Designing a nanobody against a DUF7344 protein

The target is a DUF7344 domain-containing protein from Haloferacales.

Target sequence: MEQQTNSVTTSTALELLKNPCRKALLQQLILVEQQPVHLDHLIGLLPDGNSPEAQAQLKTELHHIHLPKLADADVIAYNQTDETISYRSTRKIEKLIDFIDTSL

Starting nanobody, numbered sequentially along the chain: QVQLQESGGGLVQPGGSLRLSCTASESLRSFFIMGWYRQISGKERELVARILTSSDVADYSDSVKGRFTITRDNTKNTVYLQMNSLKRGDTAVYYCNARTDDDDYDEDIWGQGTQVTVSS

Co-folded model of the target and the binder:
């Protein structure tokens, strides 16, 4: 077993990153120094969270769709009881984000 | 050897503004994350702001959120920290930091620091 370095397939990594919300979430998780981080903190950093109503919608989508997908791929650890998230350093995801942001 | 050169520090009154600059000796594309830390006298160095060098995505400590803005200009190999609404508690030595992304071998590169003093 690799030591916290993920072996996410290219197909899975691309699937995760094609959604703008998941990409934005990962960008923030890469930057946040203190982890685990509370979900509400991350919601405040995302571009779609610009009103209380938008934040509630976003939290619902994160909880039901995006966080499970990221956790299933072992890119994050999500503690649902505490509502905290830890990023699992994933070189392939980081390289793909960098490529998308500089070349596409 | 990669070097970071800070500038823009100085003496300012409370409520004032300063802009710090950090110029790298090579392309910002050589780094993954760049940022600003500060050391308040008698305390440990603390994060102020960080930015991904490939985008405008940034993160801030709670103490500076809404007042400070980190930006980058890749054509000048420079990262900036715009500091508005400065408070006496912002008095510190400010350090530029860059982190490489070379095969999980993370190496921090630090500037020499620039003093910011907020005093009436």
């Amino acid at each position: 077993m690799e030591q916290q370095t993920n072996s996410v397939t290219t197909s899975t990594a691309l699937e995760l990153l094609k959604n703008p919300c998941r990409k934005a979430l990962l960008q923030q998780l890469i930057l946040v120094e203190q982890q685990p981080v509370h979900l509400d903190h991350l919601i405040g950093l995302l571009p779609d969270g610009n009103s209380p109503e938008a934040q509630a919608q976003l939290k619902t989508e994160l909880h039901h769709i995006h966080l499970p997908k990221l956790a299933d791929a072992d890119v994050i650890a999500y503690n649902q009881t505490d509502e905290t998230i830890s990023y699992r350093s994933t070189r392939k995801i980081e390289k793909l984000i960098d490529f998308i942001d500089t070349s596409l | 050897q990669v070097q970071l050169q800070e500038s823009g520090g100085g003496l300012v009154q409370p409520g004032g503004s300063l802009r710090l600059s950090c110029t790298a000796s090579e392309s910002l594309r050589s780094f993954f994350i760049m940022g600003w830390y500060r050391q308040i006298s008698g305390k440990e160095r603390e994060l102020v702001a960080r930015i991904l060098t490939s985008s405008d995505v940034a993160d801030y400590s709670d103490s500076v959120k809404g007042r400070f803005t980190i930006t980058r200009d890749n054509t000048k190999n420079t990262v900036y920290l715009q500091m508005n609404s400065l408070k006496r508690g912002d008095t510190a030595v400010y350090y530029c930091n860059a982190r490489t992304d070379d095969d999980d071998y993370d190496e921090d590169i630090w500037g020499q620091g620039t003093q910011v003093t907020v005093s009436s």

All structures and binding effects here are computed rather than measured, and may be mistaken.

What does L52W, in the binder's CDR2, do to the starting design? The mutant scores far below it. L52 rests against target Q27 and L31, whereas with tryptophan the binder has no reliable pose. Without one, the cause cannot be traced to any contact, and the starting design remains the incumbent, the best so far.

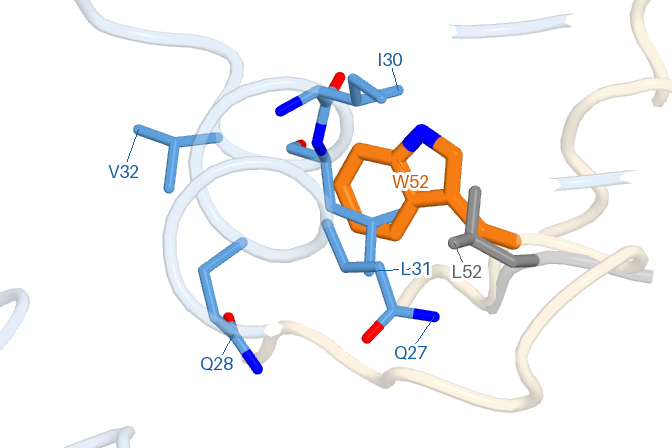
L52W is overlaid on the earlier pose near target Q27, I30 and L31, with the old side chain gray, the new one orange and target residues blue. These views use one predicted model apiece and draw its polar contacts as dashes; the text follows the consensus of the predictions, so the two can differ.

How does R99S in CDR3 fare? It gives a poorer predicted binder. R99 has no lasting contact with the target, yet the serine mutant cannot be placed with confidence. The contacts do not explain this, though arginine may help shape the loop.

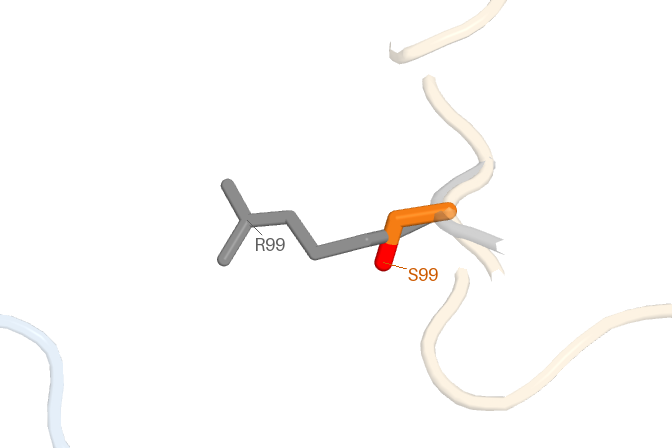
R99S is overlaid on the earlier pose, with no target residue near enough to draw.

What happens when CDR3 takes D101N and D106P together? The modelled interaction gets stronger, and this mutant becomes the incumbent. Binder D101 forms salt bridges with target R91 and K95, while the neutral asparagine simply lies against K95. Position 106 makes no persistent contact as either residue, though proline could stiffen the loop. Elsewhere, binder S54 gains contact with the target's own D101, and binder D59 with target V32. This mutant alone cannot divide the credit between its substitutions.

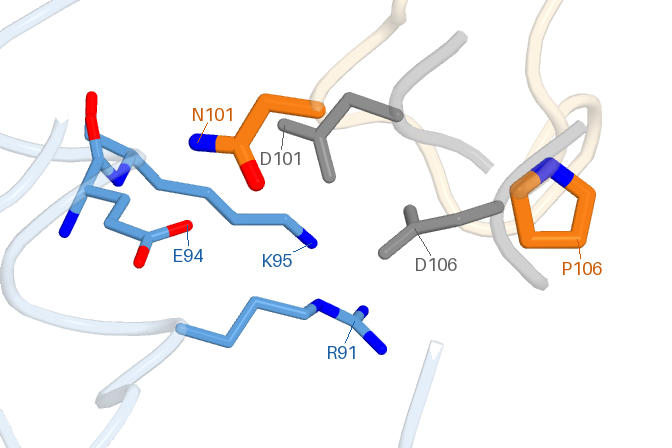
D101N and D106P are shown with target R91, E94 and K95.

What comes of pairing R29Y in CDR1 with S54P in CDR2? The pair is predicted to be severely damaging. Binder R29 has no regular partner, S54 sits against target D101 and T102, and the mutant has no dependable pose. Proline removes a hydroxyl and restricts the backbone, which might distort CDR2, but the tyrosine could also be responsible.

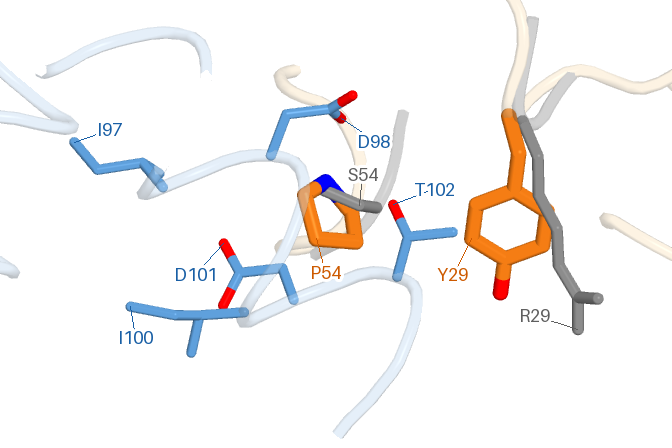
S54P and R29Y are overlaid on the earlier pose, with target I97, D98, D101 and T102.

How do V57T in CDR2 and D103Q in CDR3 compare with the incumbent? Together they score below it. Threonine keeps valine's contacts with target Q27, Q28 and L31, but brings a hydroxyl to a partly nonpolar spot. Binder D103 forms a salt bridge with target K95, whereas glutamine only leans on K95 and adds a backbone hydrogen bond to target R91. Either the added polarity or the lost charge could account for the decline.

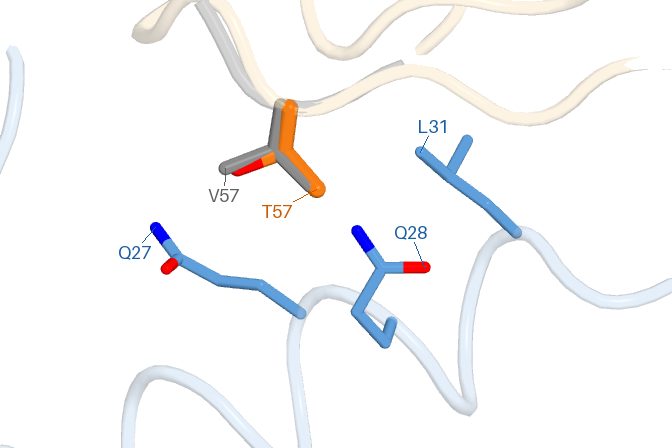
V57T is shown beside target Q27, Q28 and L31.

What is the effect of F32I in CDR1 combined with S54W? The mutant is a much poorer predicted binder, and its placement is uncertain. Binder F32 spreads its ring across target I30, E94 and D98, a surface that isoleucine may cover less well. Tryptophan, meanwhile, puts a large ring where a small serine meets target D101 and T102. Both are plausible costs, and they cannot be separated here.

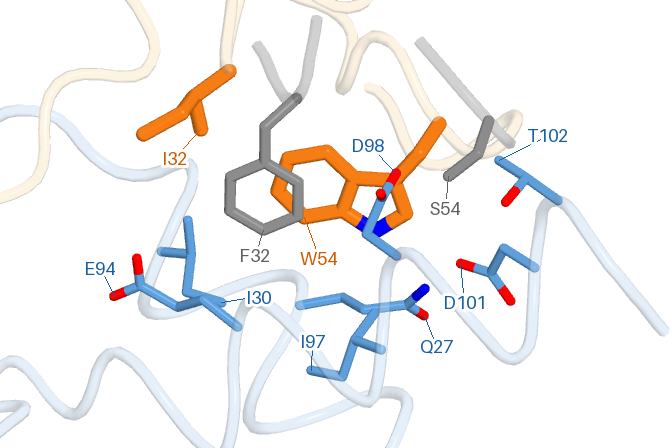
S54W and F32I are shown with target I30, E94, D98, D101 and T102.

What does V57I do by itself? It is computed to be unfavorable. Isoleucine still meets target Q27 and L31 but loses valine's contact with Q28. The substitution adds just one carbon and stays nonpolar, so exact shape seems to matter here.

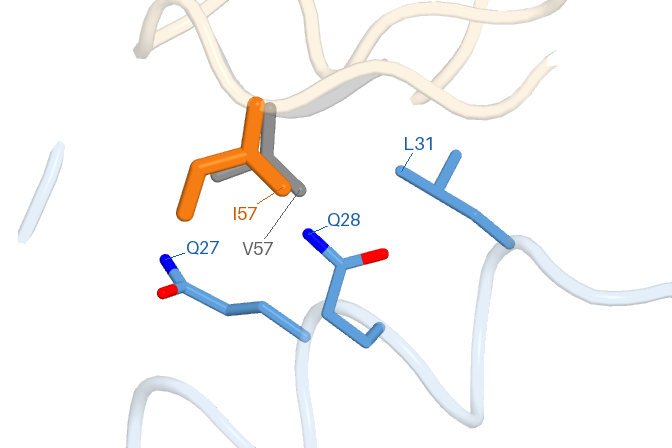
V57I is shown next to target Q27, Q28 and L31.

How does position 52 respond to L52R? The modelled interaction gets much weaker, and no trustworthy pose emerges. Leucine offers a nonpolar surface to target Q27 and L31. Arginine brings a positive charge that neither can neutralize, which may be the difficulty.

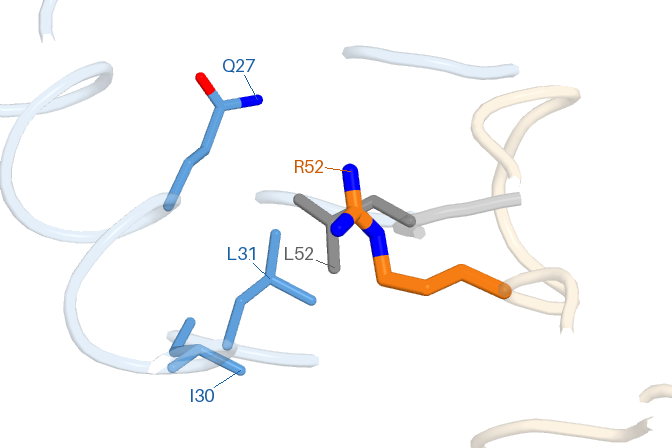
L52R is shown among target Q27, I30 and L31.

What about L52Y together with D103N? This mutant scores far below the incumbent and lacks a convincing pose. Tyrosine replaces the leucine lying on target Q27 and L31, while asparagine removes the charge that pairs binder D103 with target K95. Both mutants that neutralize D103 fall behind, but each carries a second substitution, so the case for that salt bridge is only suggestive.

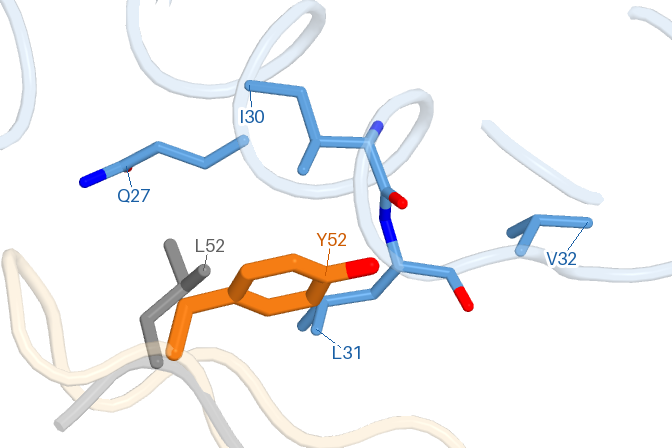
L52Y is overlaid on the earlier pose near target Q27, I30, L31 and V32.

Where does A58L in CDR2 leave the design? The substitution is predicted to be damaging. Alanine only grazes target Q28 and L31, and leucine does no more, so its larger nonpolar surface seems to go unused. Binder S55 gains contact with target D101, and the contacts offer no clear reason for the drop.

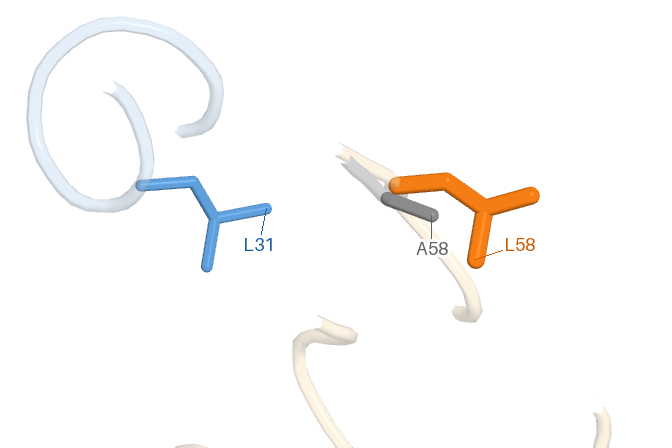
A58L is shown near target L31.

What follows from R99D and T100S in CDR3? The result is a poorer predicted binder. Neither original residue holds a steady contact in the incumbent. The new aspartate reaches target K95 and forms a salt bridge, while the serine stays unengaged. The binder also adopts a different pose, so the bridge is no simple addition to the old interface. Both mutants lacking R99 lose ground, which is consistent with an indirect role for it.

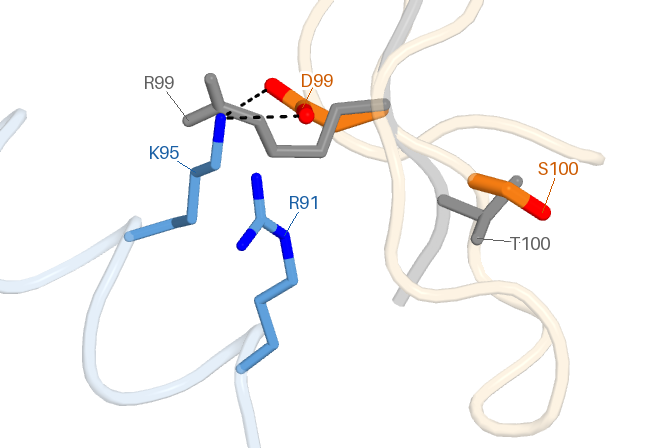
R99D and T100S are shown with target R91 and K95, with the old binder overlaid on the new pose.

How does L52I turn out? It scores below the incumbent. Isoleucine touches target Q27 and L31 just as leucine does, so the partners do not explain the difference. Branching closer to the backbone may make the fit less comfortable.

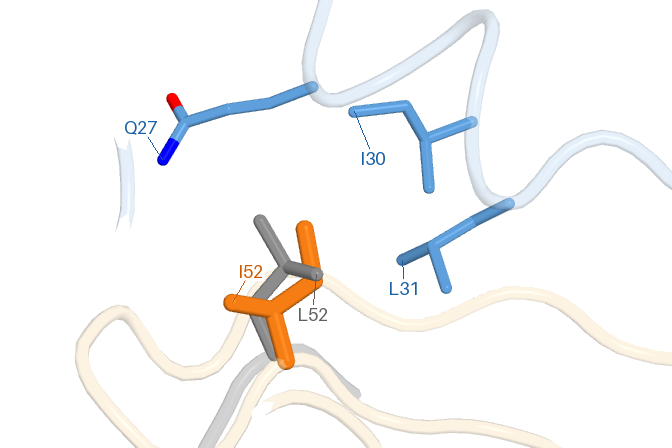
L52I is shown beside target Q27, I30 and L31.

What happens when N101D restores the binder's original aspartate? The modelled interaction weakens. Contact with target K95 gives way to a salt bridge with target R91. Binder R50 stops packing against target L31, and binder S54 shifts from target D101 to D98. Since P106 is retained, this mutant isolates position 101 and favors asparagine in this background. The charge pair may not repay the cost of stripping water from aspartate or of shifting other contacts.

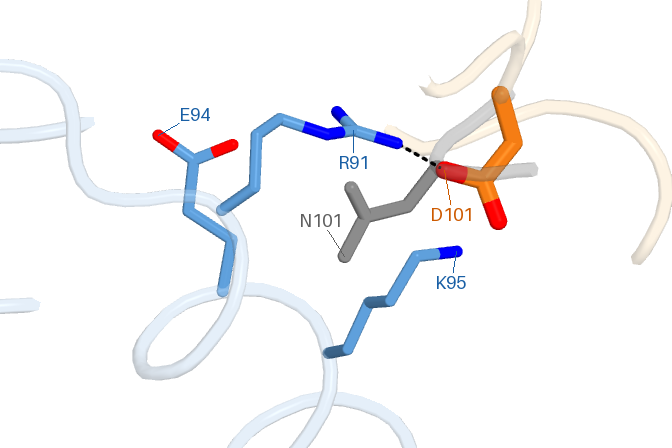
N101D is shown with target R91, E94 and K95.

What does D59L in CDR2 do? It is predicted to be advantageous, and the mutant takes over as incumbent. Aspartate holds a negative charge against the nonpolar target residues L31 and V32. Leucine keeps both contacts and extends to target L45, so a better match to this hydrophobic patch is the likely reason.

The surroundings adjust too. Binder framework residue Y37 now touches and hydrogen bonds to target E33, which binder L47 leaves. Binder S54 gains target D98 as binder F32 loses it, and binder R50 no longer packs against target L31.

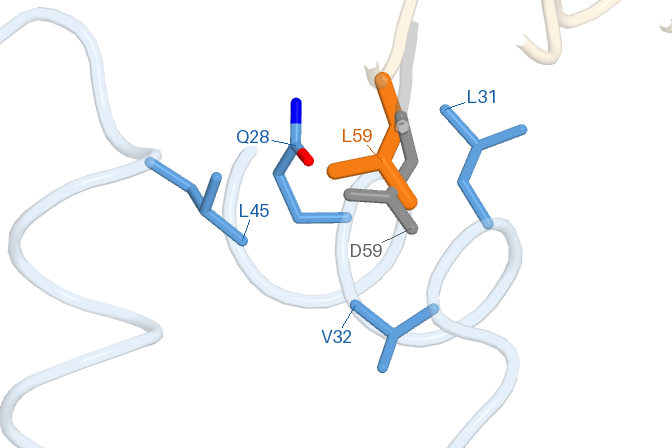
D59L is shown among target Q28, L31, V32 and L45.

How does R50H in CDR2 fare? It is computed to be strongly unfavorable. Arginine hydrogen bonds to the backbone of target L31, and histidine keeps that bond while also resting on L31. Binder R29 and L47 even gain contacts with target T102 and E33, respectively. None of this explains the fall, although losing arginine's reach and positive charge near the acidic E33 might contribute.

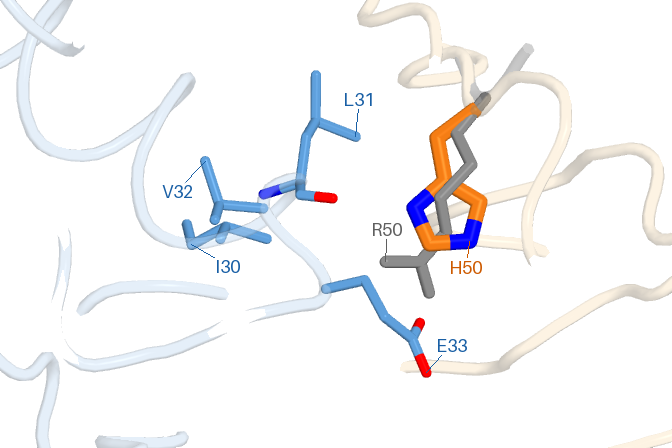
R50H is shown with target I30, L31, V32 and E33.

What is the outcome of A58E? It is predicted to be tolerated, scoring about level with the incumbent, which stays in place. Alanine's glancing contact with target Q28 and L31 becomes a backbone hydrogen bond to Q28, and binder F32 regains target D98. A backbone bond needs no particular side chain, so the glutamate itself may add little.

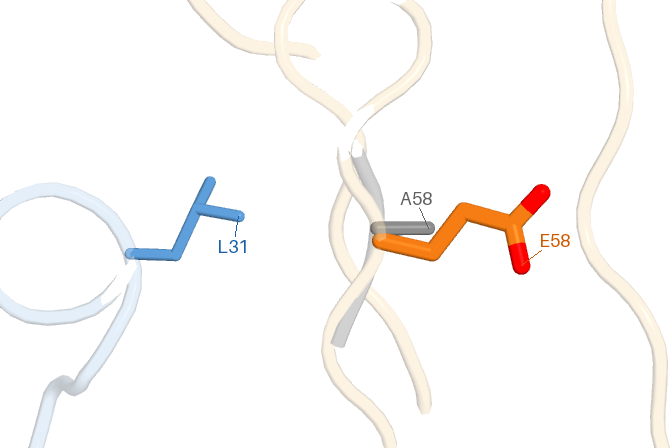
A58E is shown near target L31.

What does L52W do in the present incumbent? The mutant is a better predicted binder and becomes the new incumbent. Tryptophan retains leucine's contacts with target Q27 and L31, reaches target I30 and I97, and hydrogen bonds to the backbone of Q27. Its broad ring and NH group suit a nonpolar surface edged by a backbone carbonyl. Binder F32 leaves target I30 for K95 and D98, and binder R50 settles against target L31 again.

The same substitution scores far below the starting design when made there. The backgrounds differ by D101N, D106P and D59L, so these may steady a pose in which the ring fits, though which of them matters is unresolved.

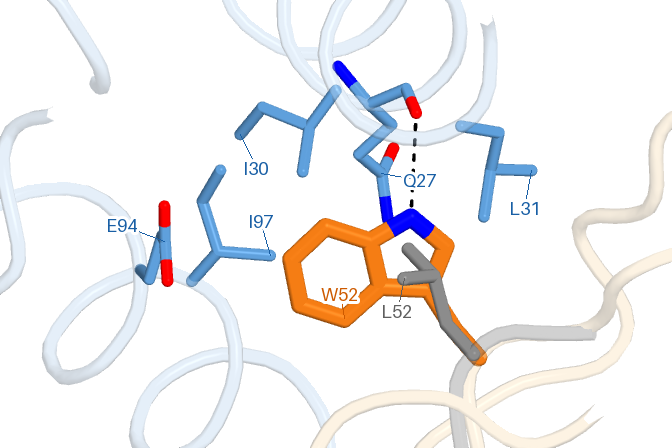
L52W is shown among target Q27, I30, L31, E94 and I97.

This mutant is the best design overall. It carries L52W, D59L, D101N and D106P, scores far above the start and has a confidently predicted interface.

Final sequence: QVQLQESGGGLVQPGGSLRLSCTASESLRSFFIMGWYRQISGKERELVARIWTSSDVALYSDSVKGRFTITRDNTKNTVYLQMNSLKRGDTAVYYCNARTNDDDYPEDIWGQGTQVTVSS

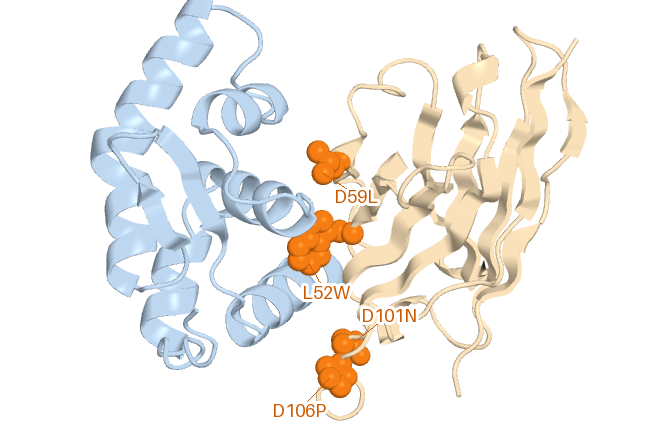
The final complex has the target in pale blue, the binder in pale orange and the side chains that differ from the start as orange spheres.

The predictions favor a binder that covers the target's hydrophobic surface around I30, L31, V32, L45 and I97. On the binder, that means leucine at 59 and, once the other retained substitutions are present, tryptophan at 52, with I33 also resting on target L31. They favor keeping arginine at 50 for its bond to the target backbone, valine at 57 beside target Q27, and Y37 opposite target E33. Position 58 accepts alanine or glutamate. Binder F32 and a small S54 line the helix bearing target D98, though neither is tested alone.

At the target's charged patch, the preferred CDR3 mixes neutral and charged residues. In the final model, binder D103 pairs with target R91 and K95, binder R99 pairs with target E94, and binder T100 and N101 make backbone hydrogen bonds to target R91. P106 is carried along without a separate test.

The predictions argue against aspartate at binder positions 59 and 101, histidine at 50, isoleucine at 57, leucine at 58 and serine at 99, and against arginine or isoleucine at 52 in the background tested. They also caution against choosing a substitution just because it adds a salt bridge, or discarding one for good after seeing it in a single background.